# Mutations at the interface of a minibinder and a Kunitz domain protein

## The starting design and its site

The starting design was a helical minibinder of 63 residues, modelled against a BPTI/Kunitz inhibitor domain-containing protein from Cylicocyclus nassatus.

Target sequence: MWFALVFAFVYPLYANTRRRPSNIINVTEADCRLPVDLGDYFFDVETKTCFAFKYTGCGGNKNNFVDTAQCYWACRKHFNHCQGKDKSFGKCNGRKDKCPNGTKCYRLGPSNPNKADCCDKKALDEFNAELFANDEKACGKNKTKIGYLGKKCSHQFCFESECKEGKYLARCCI

Starting binder: DPVLKIVDNFIMGGNFEGLSAYMYALAELDPPAYEKALKYIEESNEALAKMVQRDVEAAKKAR

Computed backbone of the complex, before any changes:
Amino acid sequence: MWFALVFAFVYPLYANTRRRPSNIINVTEADCRLPVDLGDYFFDVETKTCFAFKYTGCGGNKNNFVDTAQCYWACRKHFNHCQGKDKSFGKCNGRKDKCPNGTKCYRLGPSNPNKADCCDKKALDEFNAELFANDEKACGKNKTKIGYLGKKCSHQFCFESECKEGKYLARCCI
Amino acid sequence: DPVLKIVDNFIMGGNFEGLSAYMYALAELDPPAYEKALKYIEESNEALAKMVQRDVEAAKKAR
Repeated sequence: MWFALVFAFVYPLYANTRRRPSNIINVTEADCRLPVDLGDYFFDVETKTCFAFKYTGCGGNKNNFVDTAQCYWACRKHFNHCQGKDKSFGKCNGRKDKCPNGTKCYRLGPSNPNKADCCDKKALDEFNAELFANDEKACGKNKTKIGYLGKKCSHQFCFESECKEGKYLARCCI
Repeated sequence: DPVLKIVDNFIMGGNFEGLSAYMYALAELDPPAYEKALKYIEESNEALAKMVQRDVEAAKKAR
């Protein structure tokens, strides 16, 4: 008498195998609009900026990328060029093109193939001033910007440093 | 233009600290290429161009 054992290998189907995109070519506009959940970097539609988010090792959605380059390449192409306020007031070709009063022609990255947008000037200028602030403006006297760029201090882990939150973004300061 | 391609890669990848470091080296080694690259950045983002100029000048003073 011999026993034939038949092992049926049932691989459990994981509920969320798409937590982080394995191929950024397939990332859609809808994916880039998903709320931040868990990840290393996510795309923020208001600012068209990829921000750091502390990752806990589980969960998340497709708005989650291993680095900023993957995040920018996956998402920016789907949106208008406007940072600070997610609204285009019309298409334009270059910096000197006329736009409605209170707006200016802006292109999100120099090699972006999409036509530029007329963007709210105040929001764009406020965002750029915050993003490109020097150490003193960002952190105060005798302090330095450190670490990665975050959307909110609740998203950041400022290792042995202070988190400062602005209108559009947050930084660690030491 | 290989310089502008390098500049573009820093901007499109969001590596602005790397951009300023590259532009500082360019300003030291090839001032005409620096000026061309700075104008290229300015056409895209005036605030970014001003940040690069500020960072390059600060790096020169720190030497």

On binder helix 1, D8 hydrogen-bonded to target S111, I11 lay against target P110, and M12 touched target W73 and G109. Helix 3 also rested on target P110, while E43 and E46 formed salt bridges with target R95. Binder F16 joined A47, L48 and M51 of helix 4 around target F132, whose backbone was hydrogen-bonded to binder R54.

All structures and binding changes were computed, not measured, with outcomes reflecting how a structure prediction model rated each variant's interface. Each step mutated the current lead, the best design up to that point. Residues belong to the binder unless marked as the target's.

## Helix 1 and the surroundings of target F132

In step 1, I11→M with A47→T was predicted to be severely damaging. I11 had touched target P110, and A47 target N128 and F132. The variant could not be placed reliably, so its contacts offered no explanation.

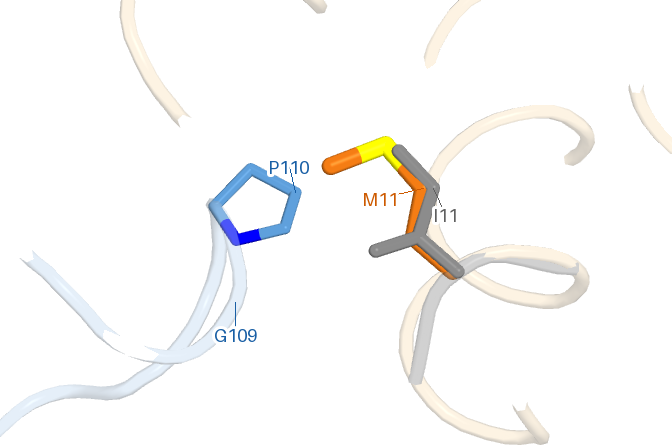
I11→M overlaid on the earlier pose near target G109 and P110, with the old side chain gray, the new one orange and target residues blue. Here and below, any dashes link polar atoms that lie close in one sampled model; the text counts only contacts that most of the models share.

Step 2, F16→L with R54→M, made binding far less likely, by the model. No dependable pose emerged. Losing the aromatic ring beside target F132, or arginine's hydrogen bond to that residue's backbone, may have been responsible.

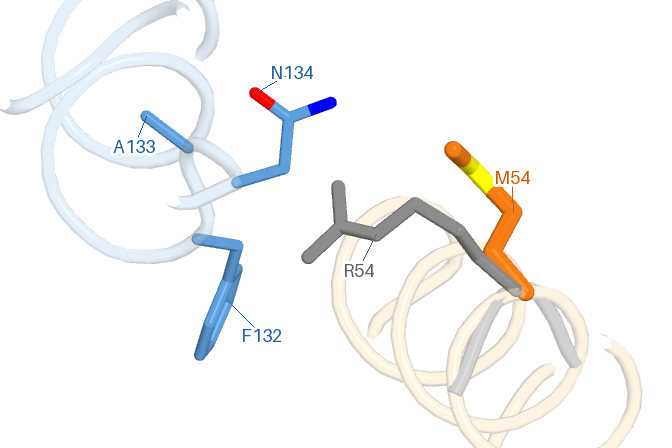
R54→M overlaid on the earlier pose, with target F132, A133 and N134.

A47→I and M51→L, in step 3, were expected to reduce affinity. Both original residues had touched target F132, and the new arrangement was uncertain. Hydrophobic character alone apparently did not suffice here.

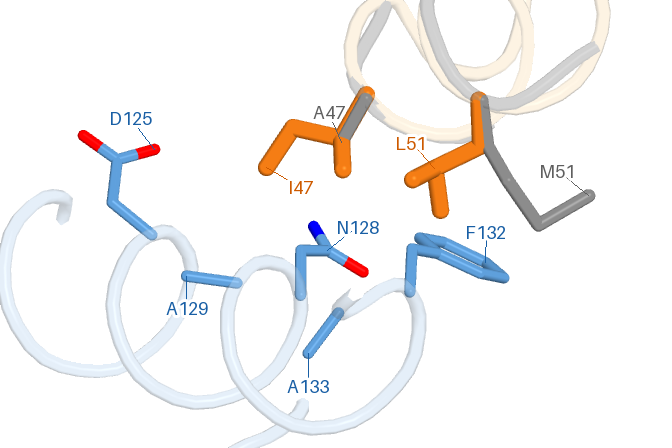
A47→I and M51→L overlaid on the earlier pose, near target N128, A129 and F132.

Step 4 introduced A47→H and M51→K and was predicted to be advantageous, giving a new lead. H47 kept alanine's contact with target N128 and touched target A129 in place of F132. K51 still lay against target F132, plausibly through the hydrocarbon part of its side chain. Both positions thus accommodated polar groups, although neither mutation could be credited separately.

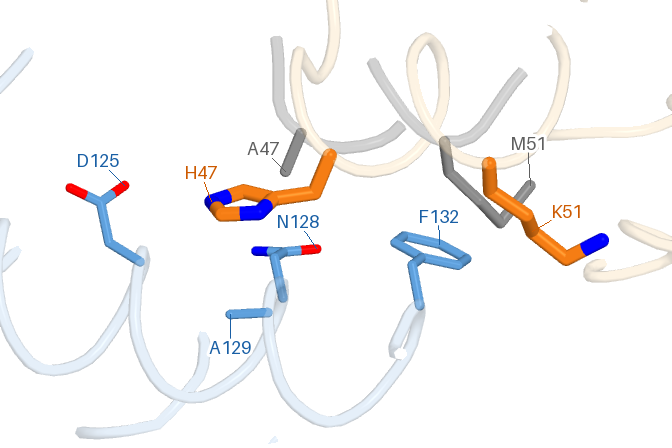
A47→H and M51→K with target D125, N128, A129 and F132.

A large loss of affinity was expected from step 5, L48→I with K51→R. Both mutations altered neighbours of target F132, and the model found no convincing placement. Isoleucine's branch near the backbone or arginine's broader tip may have fitted the ring poorly.

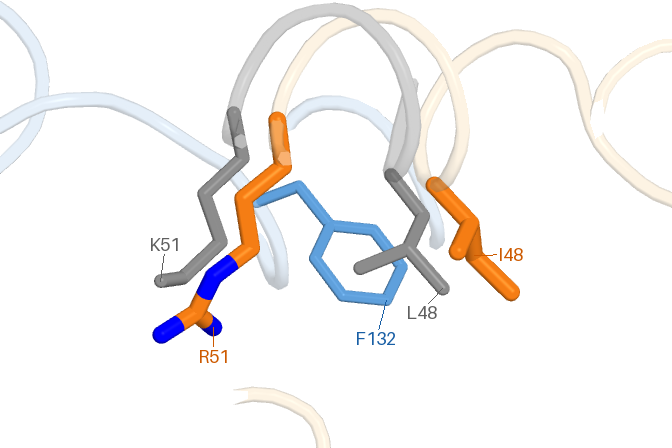
L48→I and K51→R beside target F132.

Step 6 paired H47→M with R54→S and was predicted to be highly damaging. H47 had met target N128 and A129, and R54 the backbone of target F132. Serine was probably too short to keep that hydrogen bond, but the pose was too uncertain to tell.

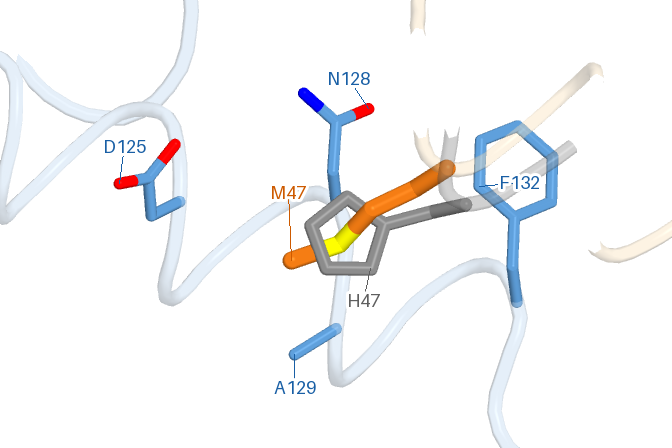
H47→M with target D125, N128, A129 and F132.

With I11→A and R54→S, the step 7 variant was much less likely to bind, by the model. It shortened side chains that had reached target P110 and F132, perhaps loosening both patches, and had no reliable pose.

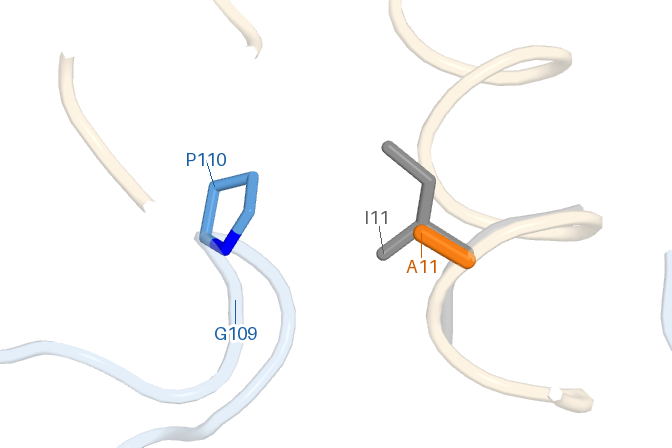
I11→A beside target G109 and P110.

## Helix 3 and the target's R95 and R107

Step 8, F16→Y with S44→D, was expected to enhance affinity, and both mutations were carried forward. Y16 stayed against target F132 and added a hydrogen bond to target R76. Whereas S44 had touched target P110, D44 formed salt bridges with target R95 and R107 and a backbone hydrogen bond to target K104. An acid plausibly suited this basic patch, though either mutation could have supplied the gain. Meanwhile, D8 exchanged its hydrogen bonds to target S111 for a salt bridge with target R107, and I11 and M12 engaged target R76.

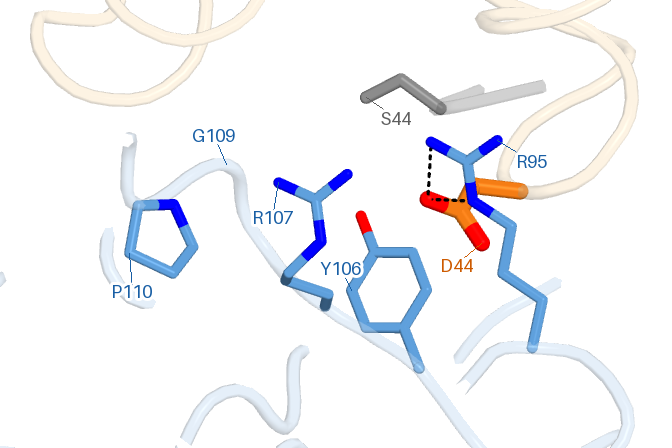
S44→D with target R95, Y106, R107, G109 and P110.

In step 9, D8→Q and D44→Y were expected to reduce affinity sharply. The salt bridges from both positions disappeared, leaving Q8 against target P110 and Y44 against target G109 and P110. The binder shifted, and I11 and M12 lost hold of target R76. Lost charge and added bulk may both have contributed.

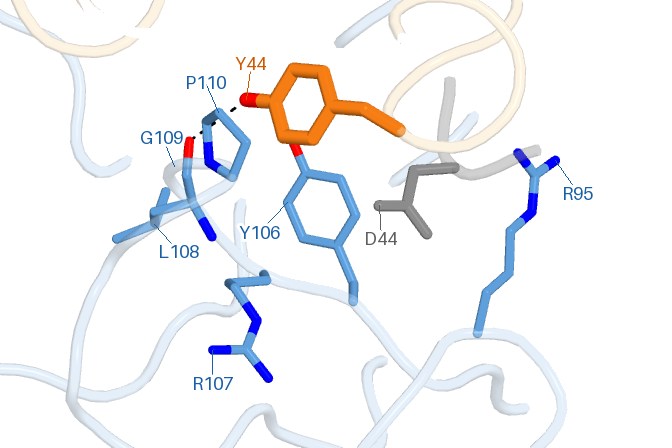
D44→Y with target R95 and Y106 through P110.

G13→N with D44→S, step 10, was predicted to be tolerated, with little net change, and was not kept. S44 gave up the salt bridges and only grazed the target. However, N13 touched target A69 and made a backbone hydrogen bond to target T68, where glycine had contributed little, and D8 regained its bonds to target S111. These gains may have offset the loss.

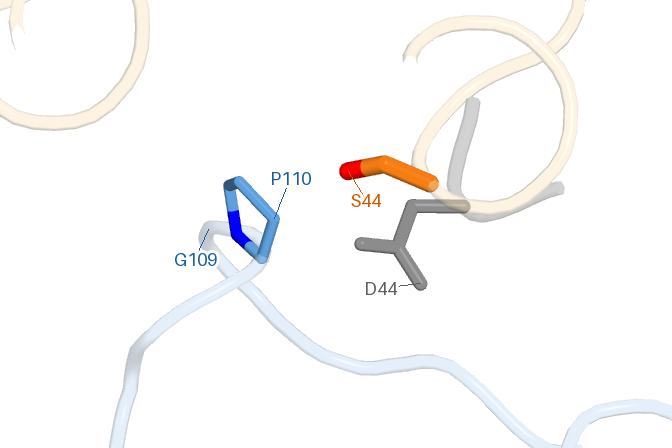
D44→S near target G109 and P110, with the old binder overlaid on the new pose.

The model judged step 11, E43→R with K51→E, far less likely to bind. E43 had paired with target R95, and K51 had flanked target F132. Repulsion between the arginines was a possible cause, but no trustworthy pose supported it.

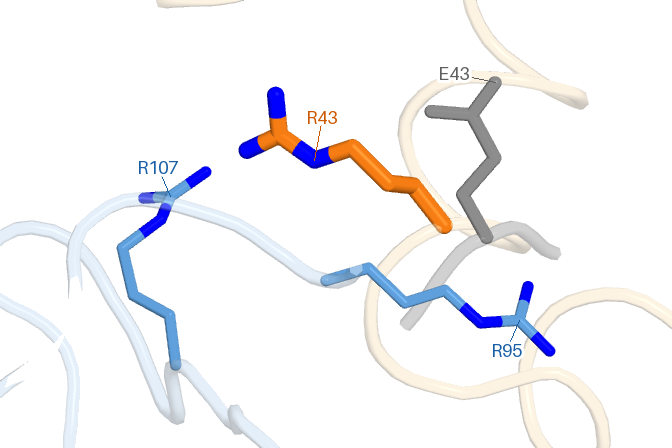
E43→R near target R95 and R107.

## Helix 4 and neighbouring positions

Step 12 combined G14→Y with H47→A and was predicted to be strongly damaging. Y14 lay against target Y72, R76 and L108, where glycine had made little contact, but I11 and Y16 lost their hydrogen bonds to target R76. A47 also lacked the hydrogen bond to target D125 that H47 made in the current lead. The added packing apparently did not compensate.

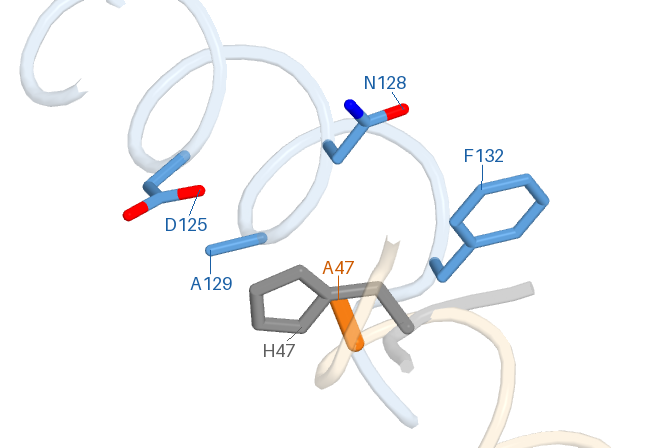
H47→A with target D125, N128, A129 and F132.

Predicted affinity fell steeply in step 13, with N45→Q and R54→S. N45 had hydrogen-bonded to target N128, whereas the longer Q45 touched target Y106 and bonded to the backbone of target L108. S54 made no stable contact, and H47 lost its bond to target D125. Every replacement of R54 had fared badly, suggesting that its reach mattered, although none was tested alone.

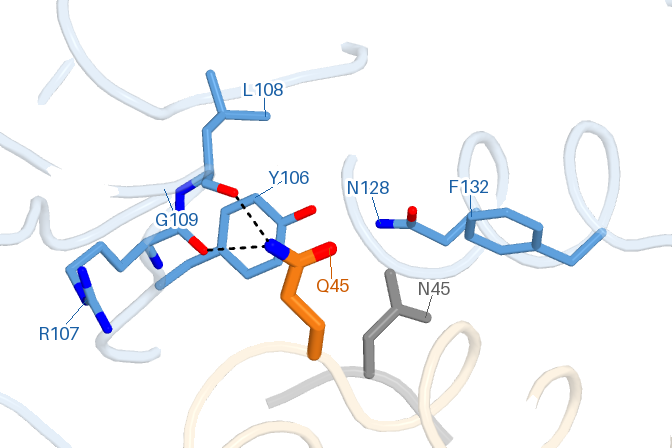
N45→Q with target Y106 through G109, N128 and F132.

H47→A and L48→D made the step 14 variant much less likely to bind, by the model. Its placement was unresolved. Besides removing the hydrogen bond to target D125, the mutations put a charge where leucine had covered target F132, probably a costly place to bury one.

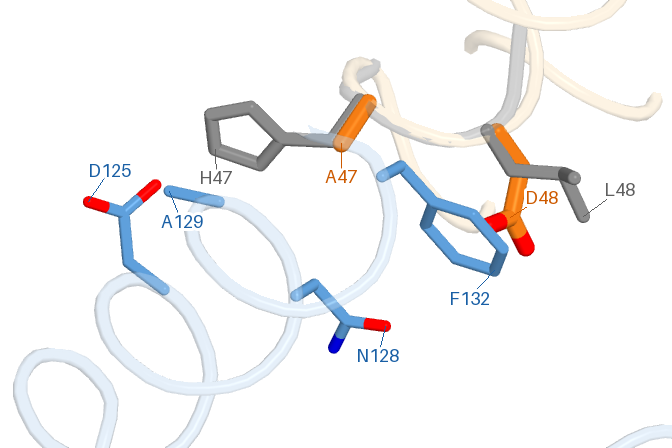
H47→A and L48→D overlaid on the earlier pose, near target D125, N128 and F132.

Step 15, E43→D with L48→A, was expected to reduce affinity greatly. The shorter side chains may have fallen short of target R95 and F132, respectively, though the model gave no firm pose to check.

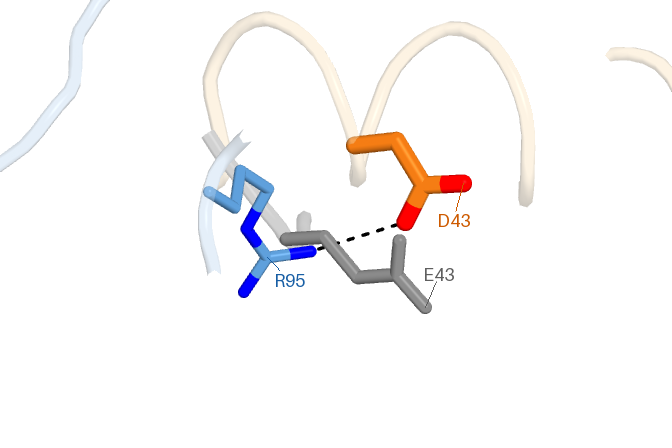
E43→D beside target R95.

## Contacts around target W73, R95 and D125

In step 16, M12→W and Y40→E were predicted to be advantageous, and the variant became the current lead. The larger W12 kept methionine's contacts with target W73, R76 and K77 and reached target H81 and L108 instead of G109 and P110. E40 replaced tyrosine's hydrogen bond to target R107 with salt bridges to target R95 and R107, plus a backbone hydrogen bond to the former. Broader packing, charge pairing or both may have outweighed the loss of D8's salt bridge and Y16's hydrogen bond.

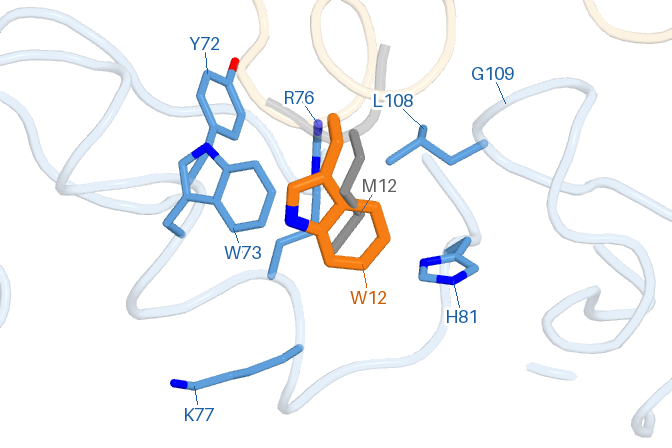
M12→W with target W73, R76, K77, H81 and L108.

Step 17, E43→K with H47→Q, was expected to reduce affinity. K43 lost glutamate's contact with target R95, possibly through repulsion. Q47 preserved the packing against target N128, A129 and F132 but not the hydrogen bond to target D125.

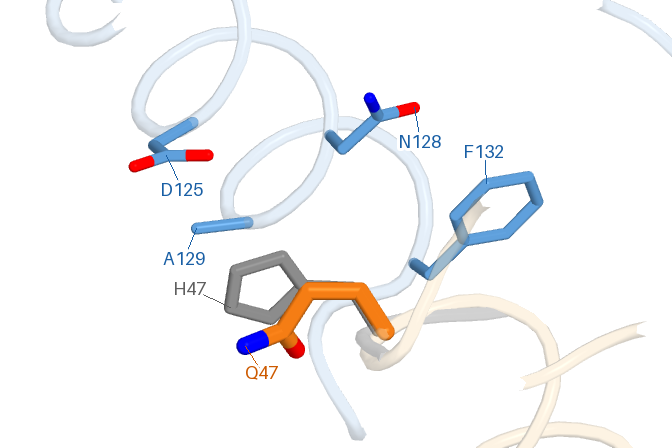
H47→Q with target D125, N128, A129 and F132.

## The whole interface

The best design came from step 16 and carried M12→W, F16→Y, Y40→E, S44→D, A47→H and M51→K. By the model, it was far more likely to bind than the starting design, and its interface was predicted with confidence.

Final binder: DPVLKIVDNFIWGGNYEGLSAYMYALAELDPPAYEKALKEIEEDNEHLAKKVQRDVEAAKKAR

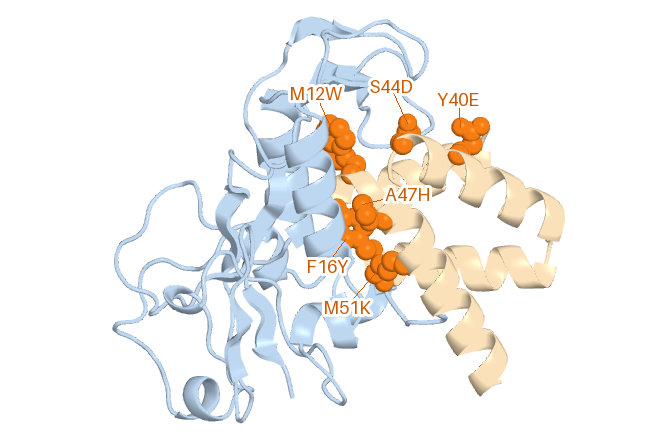
The final complex, with the target pale blue, the binder pale orange and side chains that differ from the start as orange spheres.

Because mutations came in pairs, preferences at individual positions remained inferences. The predictions favored acids at 40 and 44 facing target R95 and R107, with glutamate retained at 43, and a large aromatic residue at 12, beside I11, against the target surface around W73. Around target F132, they favored an aromatic ring at 16, leucine at 48, lysine at 51 and arginine at 54, with N45 and H47 hydrogen-bonding to target N128 and D125. They disfavored designs with a positive charge at 43, a bulky ring at 44, an acid at 48 or 51, or any tested replacement of I11, L48 or R54.